# A minibinder against a Paenibacillus Knr4/Smi1-like protein

A phenylalanine projected from one helix of the target, a Knr4/Smi1-like domain-containing protein from Paenibacillus, near an alanine-rich stretch of another. A 73-residue minibinder lay across this site, mainly through its second helix. All structures were models, and every effect on binding was an estimate that no experiment had checked.

Target sequence: MEVTNVHIAALEKALNVKFPSKYSEEMEYISKKISSGNKLVLNNGEDSISIKRVLDMDCEKEESIFQVYTEFRDLMKDGSIPIVNAGYDDYICLYFIDRKLPPKVILWCYERSFESIDYAIFPLAETFEEFIDRIEQVDV

Starting binder: LGDFARGFPPARRREFLRRQEAFIAEFRRRFGNVSDEELELADNVIKILFNLEAPRDPAKLDRRLEEFLEEFR

This is the structural model for those sequences.
């Protein structure tokens, strides 16, 4: 059994999903750019969405995928796994319509979830690769 | 303190530790010599599943742990 990132592997097993094949590599790179002081956004046409924090893969960390998922799972659509904080309690999520297929990428907005689950969801990308390709560094 | 069980009431902490020990023992029993990486994976799986399922549906926790063991081979 080949295990390249034990934290992601454990999430995959516990949540019954498959993360994108380059997930760990891509997200570690983004996280390092943020920690070095770079400001990143997702280019979304007229608006941009902040990439404030990459959620930690280690389930024991406070700002982790697991902790955020556990906190908000009942307010999100089934198959949503938060991966990025977009400011306050808004999260970019992997969205697994079919847990056996690659996910889409959505924005989930906490305050809108009180109206309805569907009202809180904004489609962002059809694939994780598209999401990654649209992340841009913004001048300070 | 990065203690996974830090916020558990004492009874829940004791139950987690009992389940963790039993699960790791069964993992070793089924698969023999397992690597440190494989043990870490199994340990993370029970941490996640216990937190998700034990308060809501203990039978589902048992089912999900068994599914992991069956699929690991």
């Amino acid at each position: 059994m080949e295990v390249t990132n034990v934290h992601i592997a454990a999430l995959e097993k516990a949540l019954n999903v498959k993360f994108p094949s380059k997930y760990s590599e891509e997200m570690e790179y983004i996280s390092k750019k943020i920690s070095s002081g770079n400001k990143l956004v997702l280019n979304n046409g007229e608006d941009s969405i902040s990439i404030k924090r990459v959620l930690d893969m280690d389930c024991e960390k406070e700002e982790s995928i697991f902790q955020v998922y556990t906190e908000f799972r009942d307010l999100m659509k089934d198959g949503s796994i938060p991966i990025v904080n977009a400011g306050y309690d808004d999260y970019i999520c992997l969205y697994f319509i079919d847990r056996k297929l690659p996910p889409k990428v959505i924005l989930w907005c906490y305050e809108r979830s009180f109206e309805s689950i569907d009202y809180a969801i904004f489609p962002l990308a059809e694939t994780f690769e598209e999401f990654i390709d649209r992340i841009e560094q913004v001048d300070v | 303190l990065g203690d996974f069980a830090r916020g558990f009431p004492p009874a829940r902490r004791r139950e987690f530790l009992r389940r963790q020990e039993a699960f790791i023992a069964e993992f070793r029993r089924r698969f023999g010599n397992v690597s440190d990486e494989e043990l870490e994976l199994a340990d993370n799986v029970i941490k996640i599943l216990f937190n998700l399922e034990a308060p809501r549906d203990p039978a589902k926790l048992d089912r999900r742990l068994e599914e992991f063991l069956e699929e690991f081979r």

Every mutation was made in the binder, and each design was compared with the best so far, called the parent sequence.

## 1. V45->F and L52->Q

In helix 2, V45 rested on the target's A10, and L52 on its F66 and Y69. Together, V45->F and L52->Q were predicted to weaken binding. No reliable pose emerged, so added bulk and lost hydrophobicity were both possible causes.

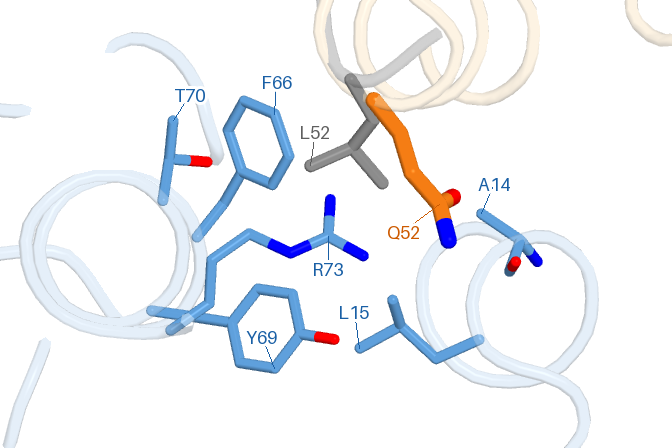
L52->Q near target A14, F66, Y69 and R73, with the old side chain gray, the new one orange and target residues blue. These views use one predicted model apiece and draw its polar contacts as dashes; the text counts only contacts that most of the models share.

## 2. L49->W and R56->V

L49 touched target A14, while R56 lay against the like-charged R73 and formed a salt bridge with D74. The double mutant was inferior by the score. Its placement was uncertain; the large indole or the missing charge pair may have been responsible.

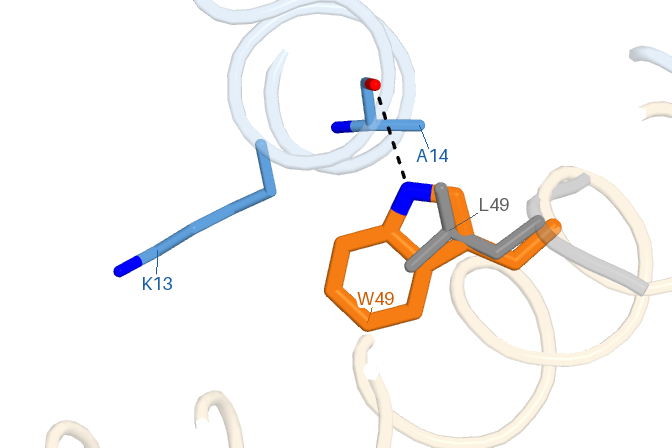
L49->W near target K13 and A14.

## 3. N51->V

N51, in helix 2, leaned on target F66. N51->V was predicted to strengthen binding and entered the parent sequence. Valine kept the same partner, probably offering the ring a surface that was easier to bury than a polar amide.

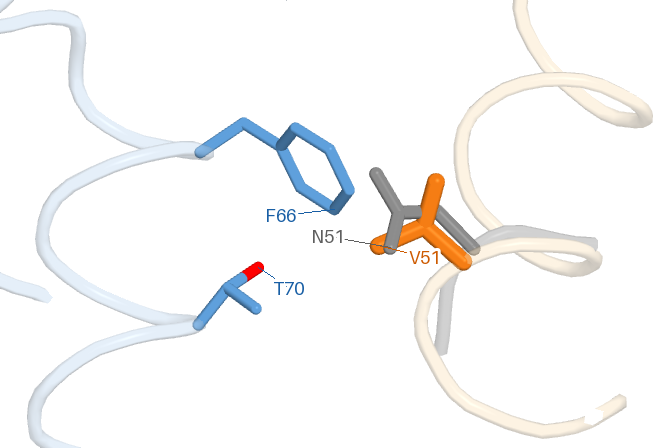
N51->V beside target F66 and T70.

## 4. V45->A

This mutation trimmed the side chain that met target A10. The design was predicted to bind far more weakly. It had no dependable pose, suggesting that valine's two methyl groups were needed to reach so small a partner.

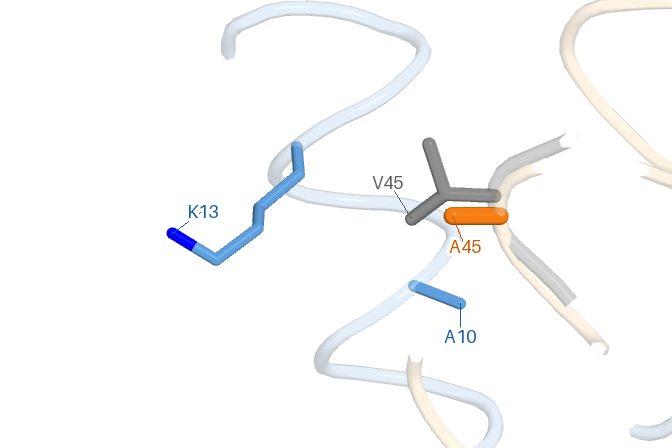
V45->A near target A10 and K13.

## 5. F4->Y

F4, in the binder's N-terminal loop, lay against target E60. Adding a hydroxyl was predicted to weaken binding. Tyrosine still touched E60, and the contacts did not explain the loss.

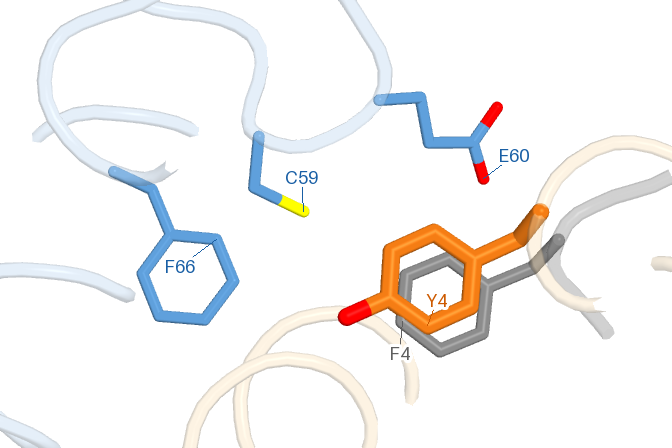
F4->Y near target C59, E60 and F66.

## 6. E40->V

Early in helix 2, E40 touched target V6. E40->V left predicted binding about the same and was not kept. Valine also reached V6, so either side chain apparently served. Elsewhere, binder N44 gained a hydrogen bond to target H7, while binder D43 approached the like-charged E60.

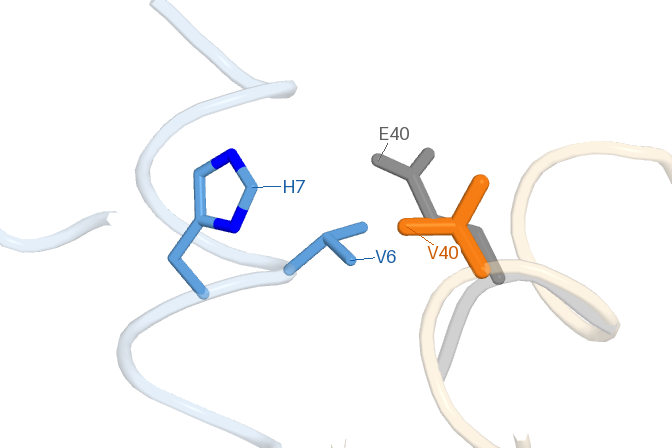
E40->V beside target V6 and H7.

## 7. L49->I

The leucine resting on target A14 was exchanged for its isomer. By the score, the design was inferior. I49 retained A14, but binder L52 lost touch with target R73; branching nearer the backbone may have disturbed the helix's fit.

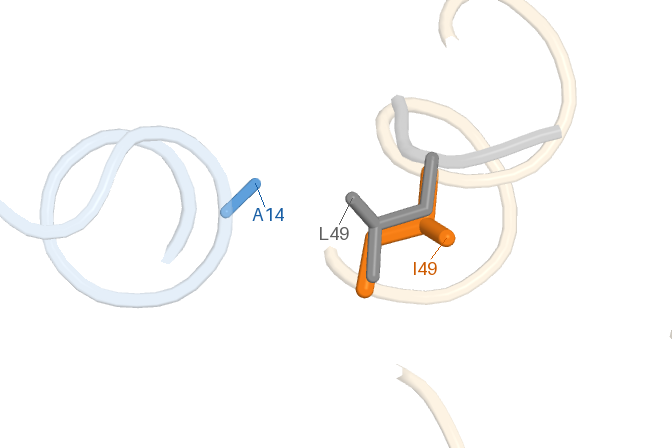
L49->I beside target A14.

## 8. F4->K and R56->K

Lysines replaced F4, which touched target E60, and R56, which met R73 and D74. The pair was predicted to weaken binding. K4 hydrogen-bonded to target Q67, K56 found no lasting partner, and binder L52 left Y69 and R73. The lost ring and the lost salt bridge could each have mattered.

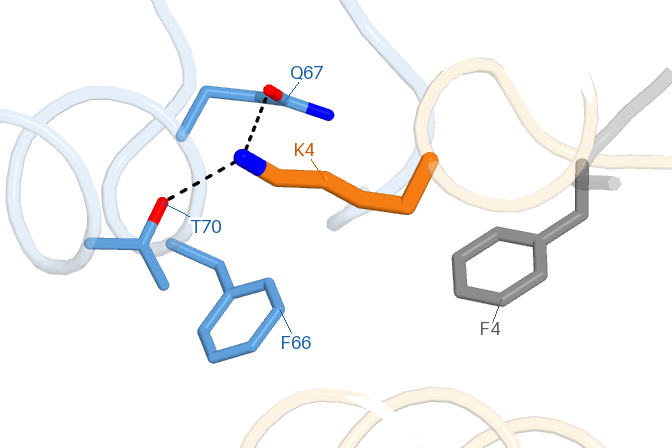
F4->K near target F66, Q67 and T70, with the old binder superimposed on the new pose.

## 9. I48->Q

I48 sat at the center of the interface, against target A10, L11, A14, C59 and F66. With I48->Q, the binder was predicted to bind much more tightly, and it became the parent sequence. Glutamine kept all these partners except L11, while binder V45 reached target K13 and L52 reached A14. The more flexible side chain perhaps let the helix settle better.

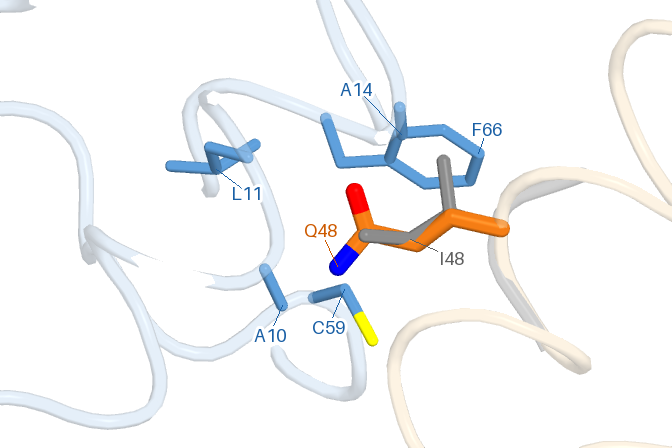
I48->Q among target A10, L11, A14, C59 and F66.

## 10. G2->R

G2, in the N-terminal loop, had no regular contact with the target. G2->R made little difference to the score and was set aside. Arginine formed a salt bridge with target E60, possibly too exposed to water to add much.

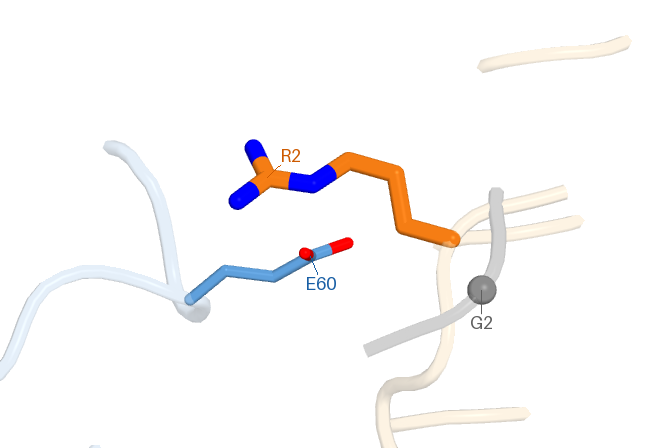
G2->R beside target E60.

## 11. D36->E and N44->L

Both sites lay in helix 2, where D36 had no steady partner and N44 touched target A10. The design was superior by the score, and both mutations were carried forward. E36 remained unengaged, whereas L44 spread across target V6, H7 and A10. Wider nonpolar coverage was a plausible cause, although neither mutation was tested alone.

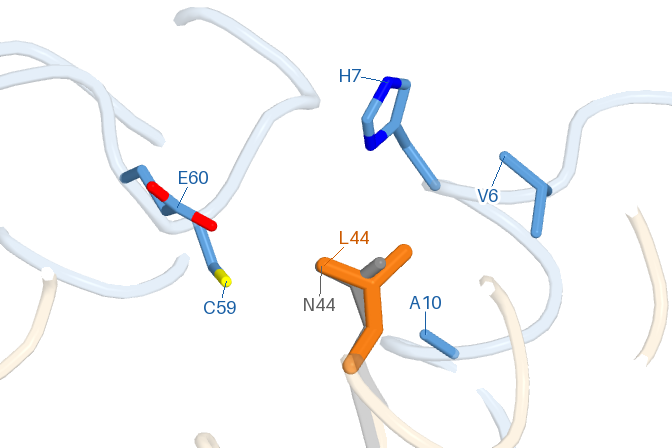
N44->L near target V6, H7, A10, C59 and E60.

## 12. G2->R and F4->R

Arginines replaced the unengaged G2 and the F4 ring beside target E60. Predicted binding weakened sharply. R2 paired with target E71, R4 held no partner, and binder F68 lost target K13. The new salt bridge apparently could not make up for a rearranged loop lacking its phenylalanine.

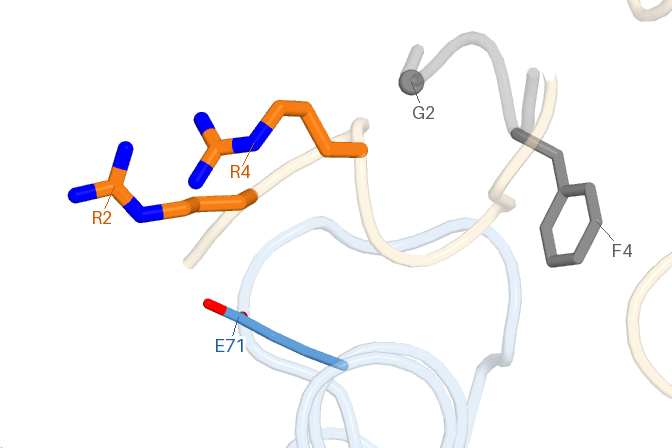
G2->R and F4->R with target E71, the old binder overlaid on the new pose.

## 13. A11->E

Binder A11, in helix 1, made no consistent target contact. The score was essentially unchanged by A11->E, and the parent sequence stayed. Glutamate likewise remained clear of the target, which probably explained the indifference.

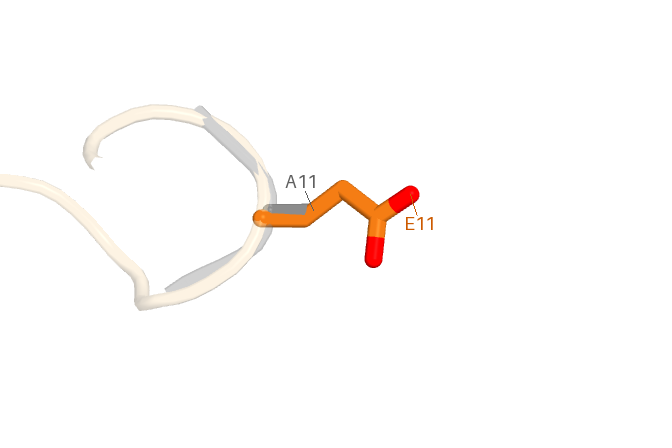
A11->E, with no target residue close enough to draw.

## 14. Q48->I and L52->E

Q48 touched target A14, C59 and F66; L52 covered A14, F66 and Y69, its backbone hydrogen-bonding to R73. This design was far inferior by the score. I48 regained L11 but missed C59. E52 gained a hydrogen bond to Y69 and a salt bridge with R73, but left A14 and F66. Undoing the favorable glutamine probably contributed, as might placing a charge beside aromatic rings.

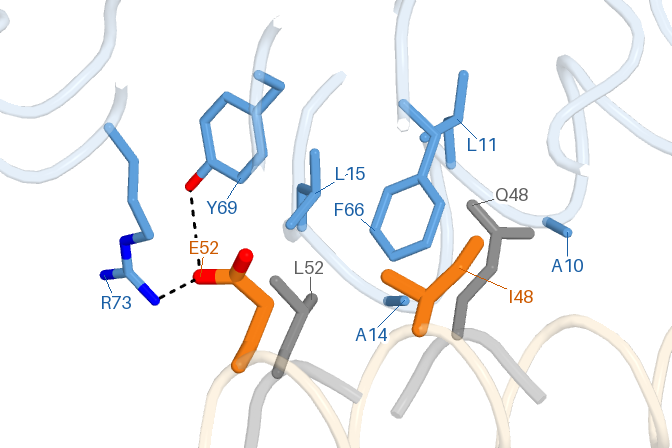
Q48->I and L52->E among target A10, L11, A14, L15, F66, Y69 and R73.

## 15. E37->Q

Near the start of helix 2, E37 rested on target V3. Removing its charge had no clear effect on predicted binding, and the mutation was dropped. Q37 kept the contact and added a hydrogen bond to V3's backbone, perhaps worth little at this edge.

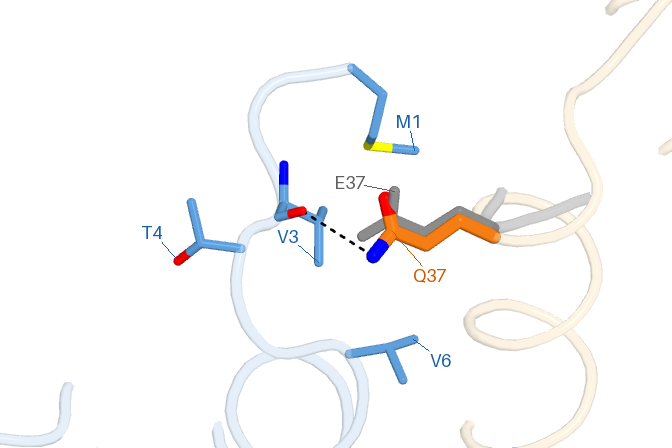
E37->Q near target M1, V3, T4 and V6.

## 16. F4->R

Here the phenylalanine against target E60 was replaced on its own. The binder was predicted to bind more weakly. R4 formed a salt bridge with target E62 instead, apparently a poor exchange for the ring's packing.

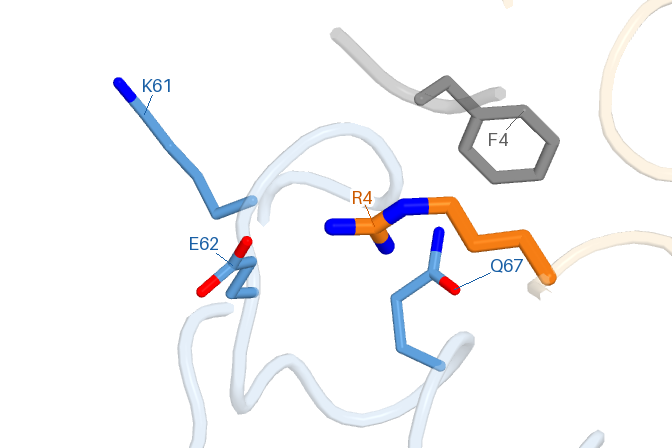
F4->R near target K61, E62 and Q67, with the old binder superimposed on the new pose.

## 17. G2->R

The unengaged glycine was mutated again, now in the parent sequence containing E36 and L44. The design was about level by the score and was not adopted. R2 only grazed target D58 and E60, consistent with a loosely held terminus.

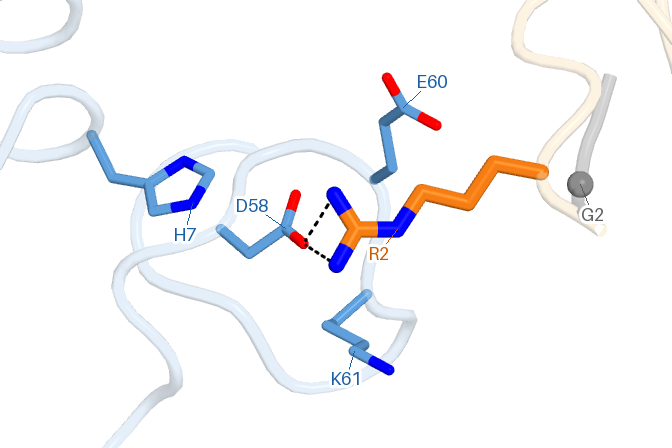
G2->R near target H7, D58, E60 and K61.

## 18. L44->S and K47->E

L44 covered target V6, H7 and A10, and K47, a helical turn along, formed a salt bridge with E60. These mutations were predicted to weaken binding greatly. S44 merely brushed A10 and C59, and E47 faced E60 with the same charge. Lost packing and repulsion probably both contributed.

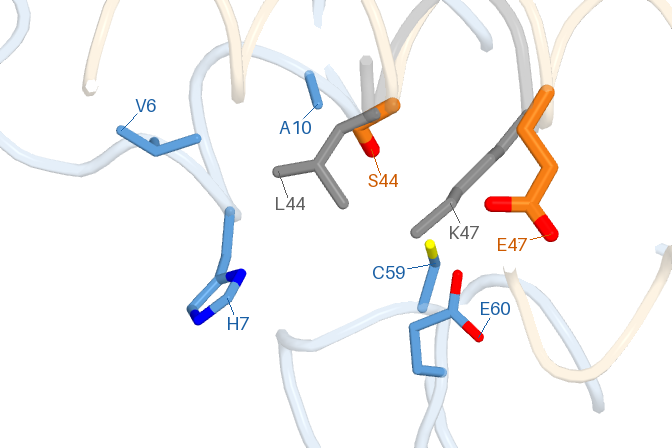
L44->S and K47->E near target V6, H7, A10, C59 and E60.

## 19. E53->Y

E53, in helix 2, had no stable target partner. Predicted binding hardly moved with E53->Y, and the parent sequence was retained. The ring skimmed target R73, presumably too lightly to help.

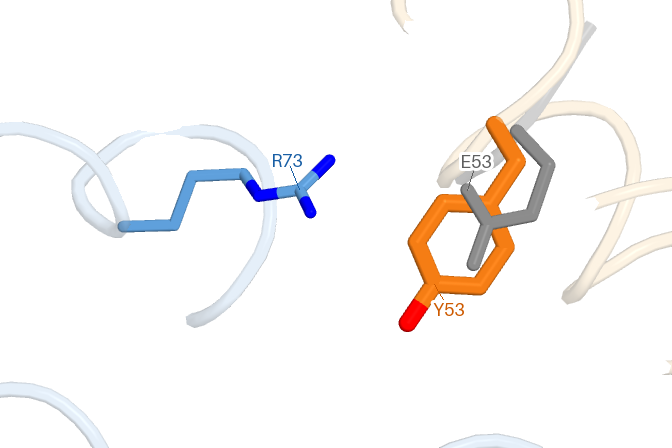
E53->Y beside target R73.

## What the predictions favored

Design 11 was the best overall, carrying D36->E, N44->L, I48->Q and N51->V. It had a confidently modeled interface and was predicted to bind far more tightly than the starting binder.

Final binder: LGDFARGFPPARRREFLRRQEAFIAEFRRRFGNVSEEELELADLVIKQLFVLEAPRDPAKLDRRLEEFLEEFR

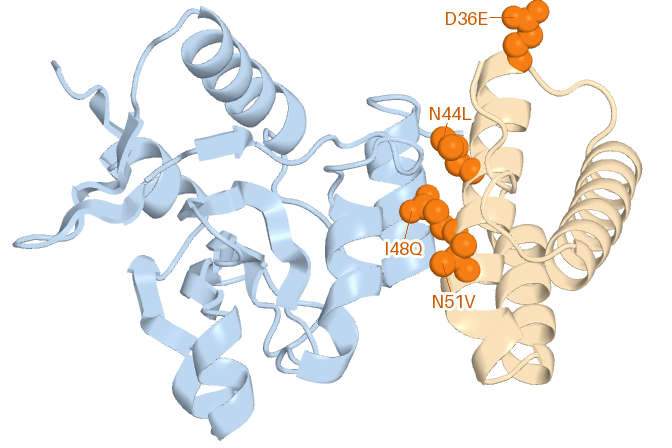
The final complex, with the target pale blue, the binder pale orange and the mutated side chains as orange spheres.

The predictions favored nonpolar side chains along helix 2, with a polar exception at the center. Binder L44 and V45 covered the target surface around A10, L49 met A14, and V51 and L52 flanked F66. Between them, position 48 did much better with glutamine than with isoleucine. Salt bridges from binder K47 to target E60 and from R56 to D74 bordered this strip, and the loop preferred phenylalanine at position 4.

The models disfavored alanine at 45, isoleucine at 49, and tyrosine or arginine at 4. Designs that shrank L44 and reversed the charge at 47, made 52 polar, or replaced R56 also fared worse, though only combined mutations tested these. The peripheral mutations at 2, 11, 37, 40 and 53 offered no predicted gain, even when they added a hydrogen bond or salt bridge.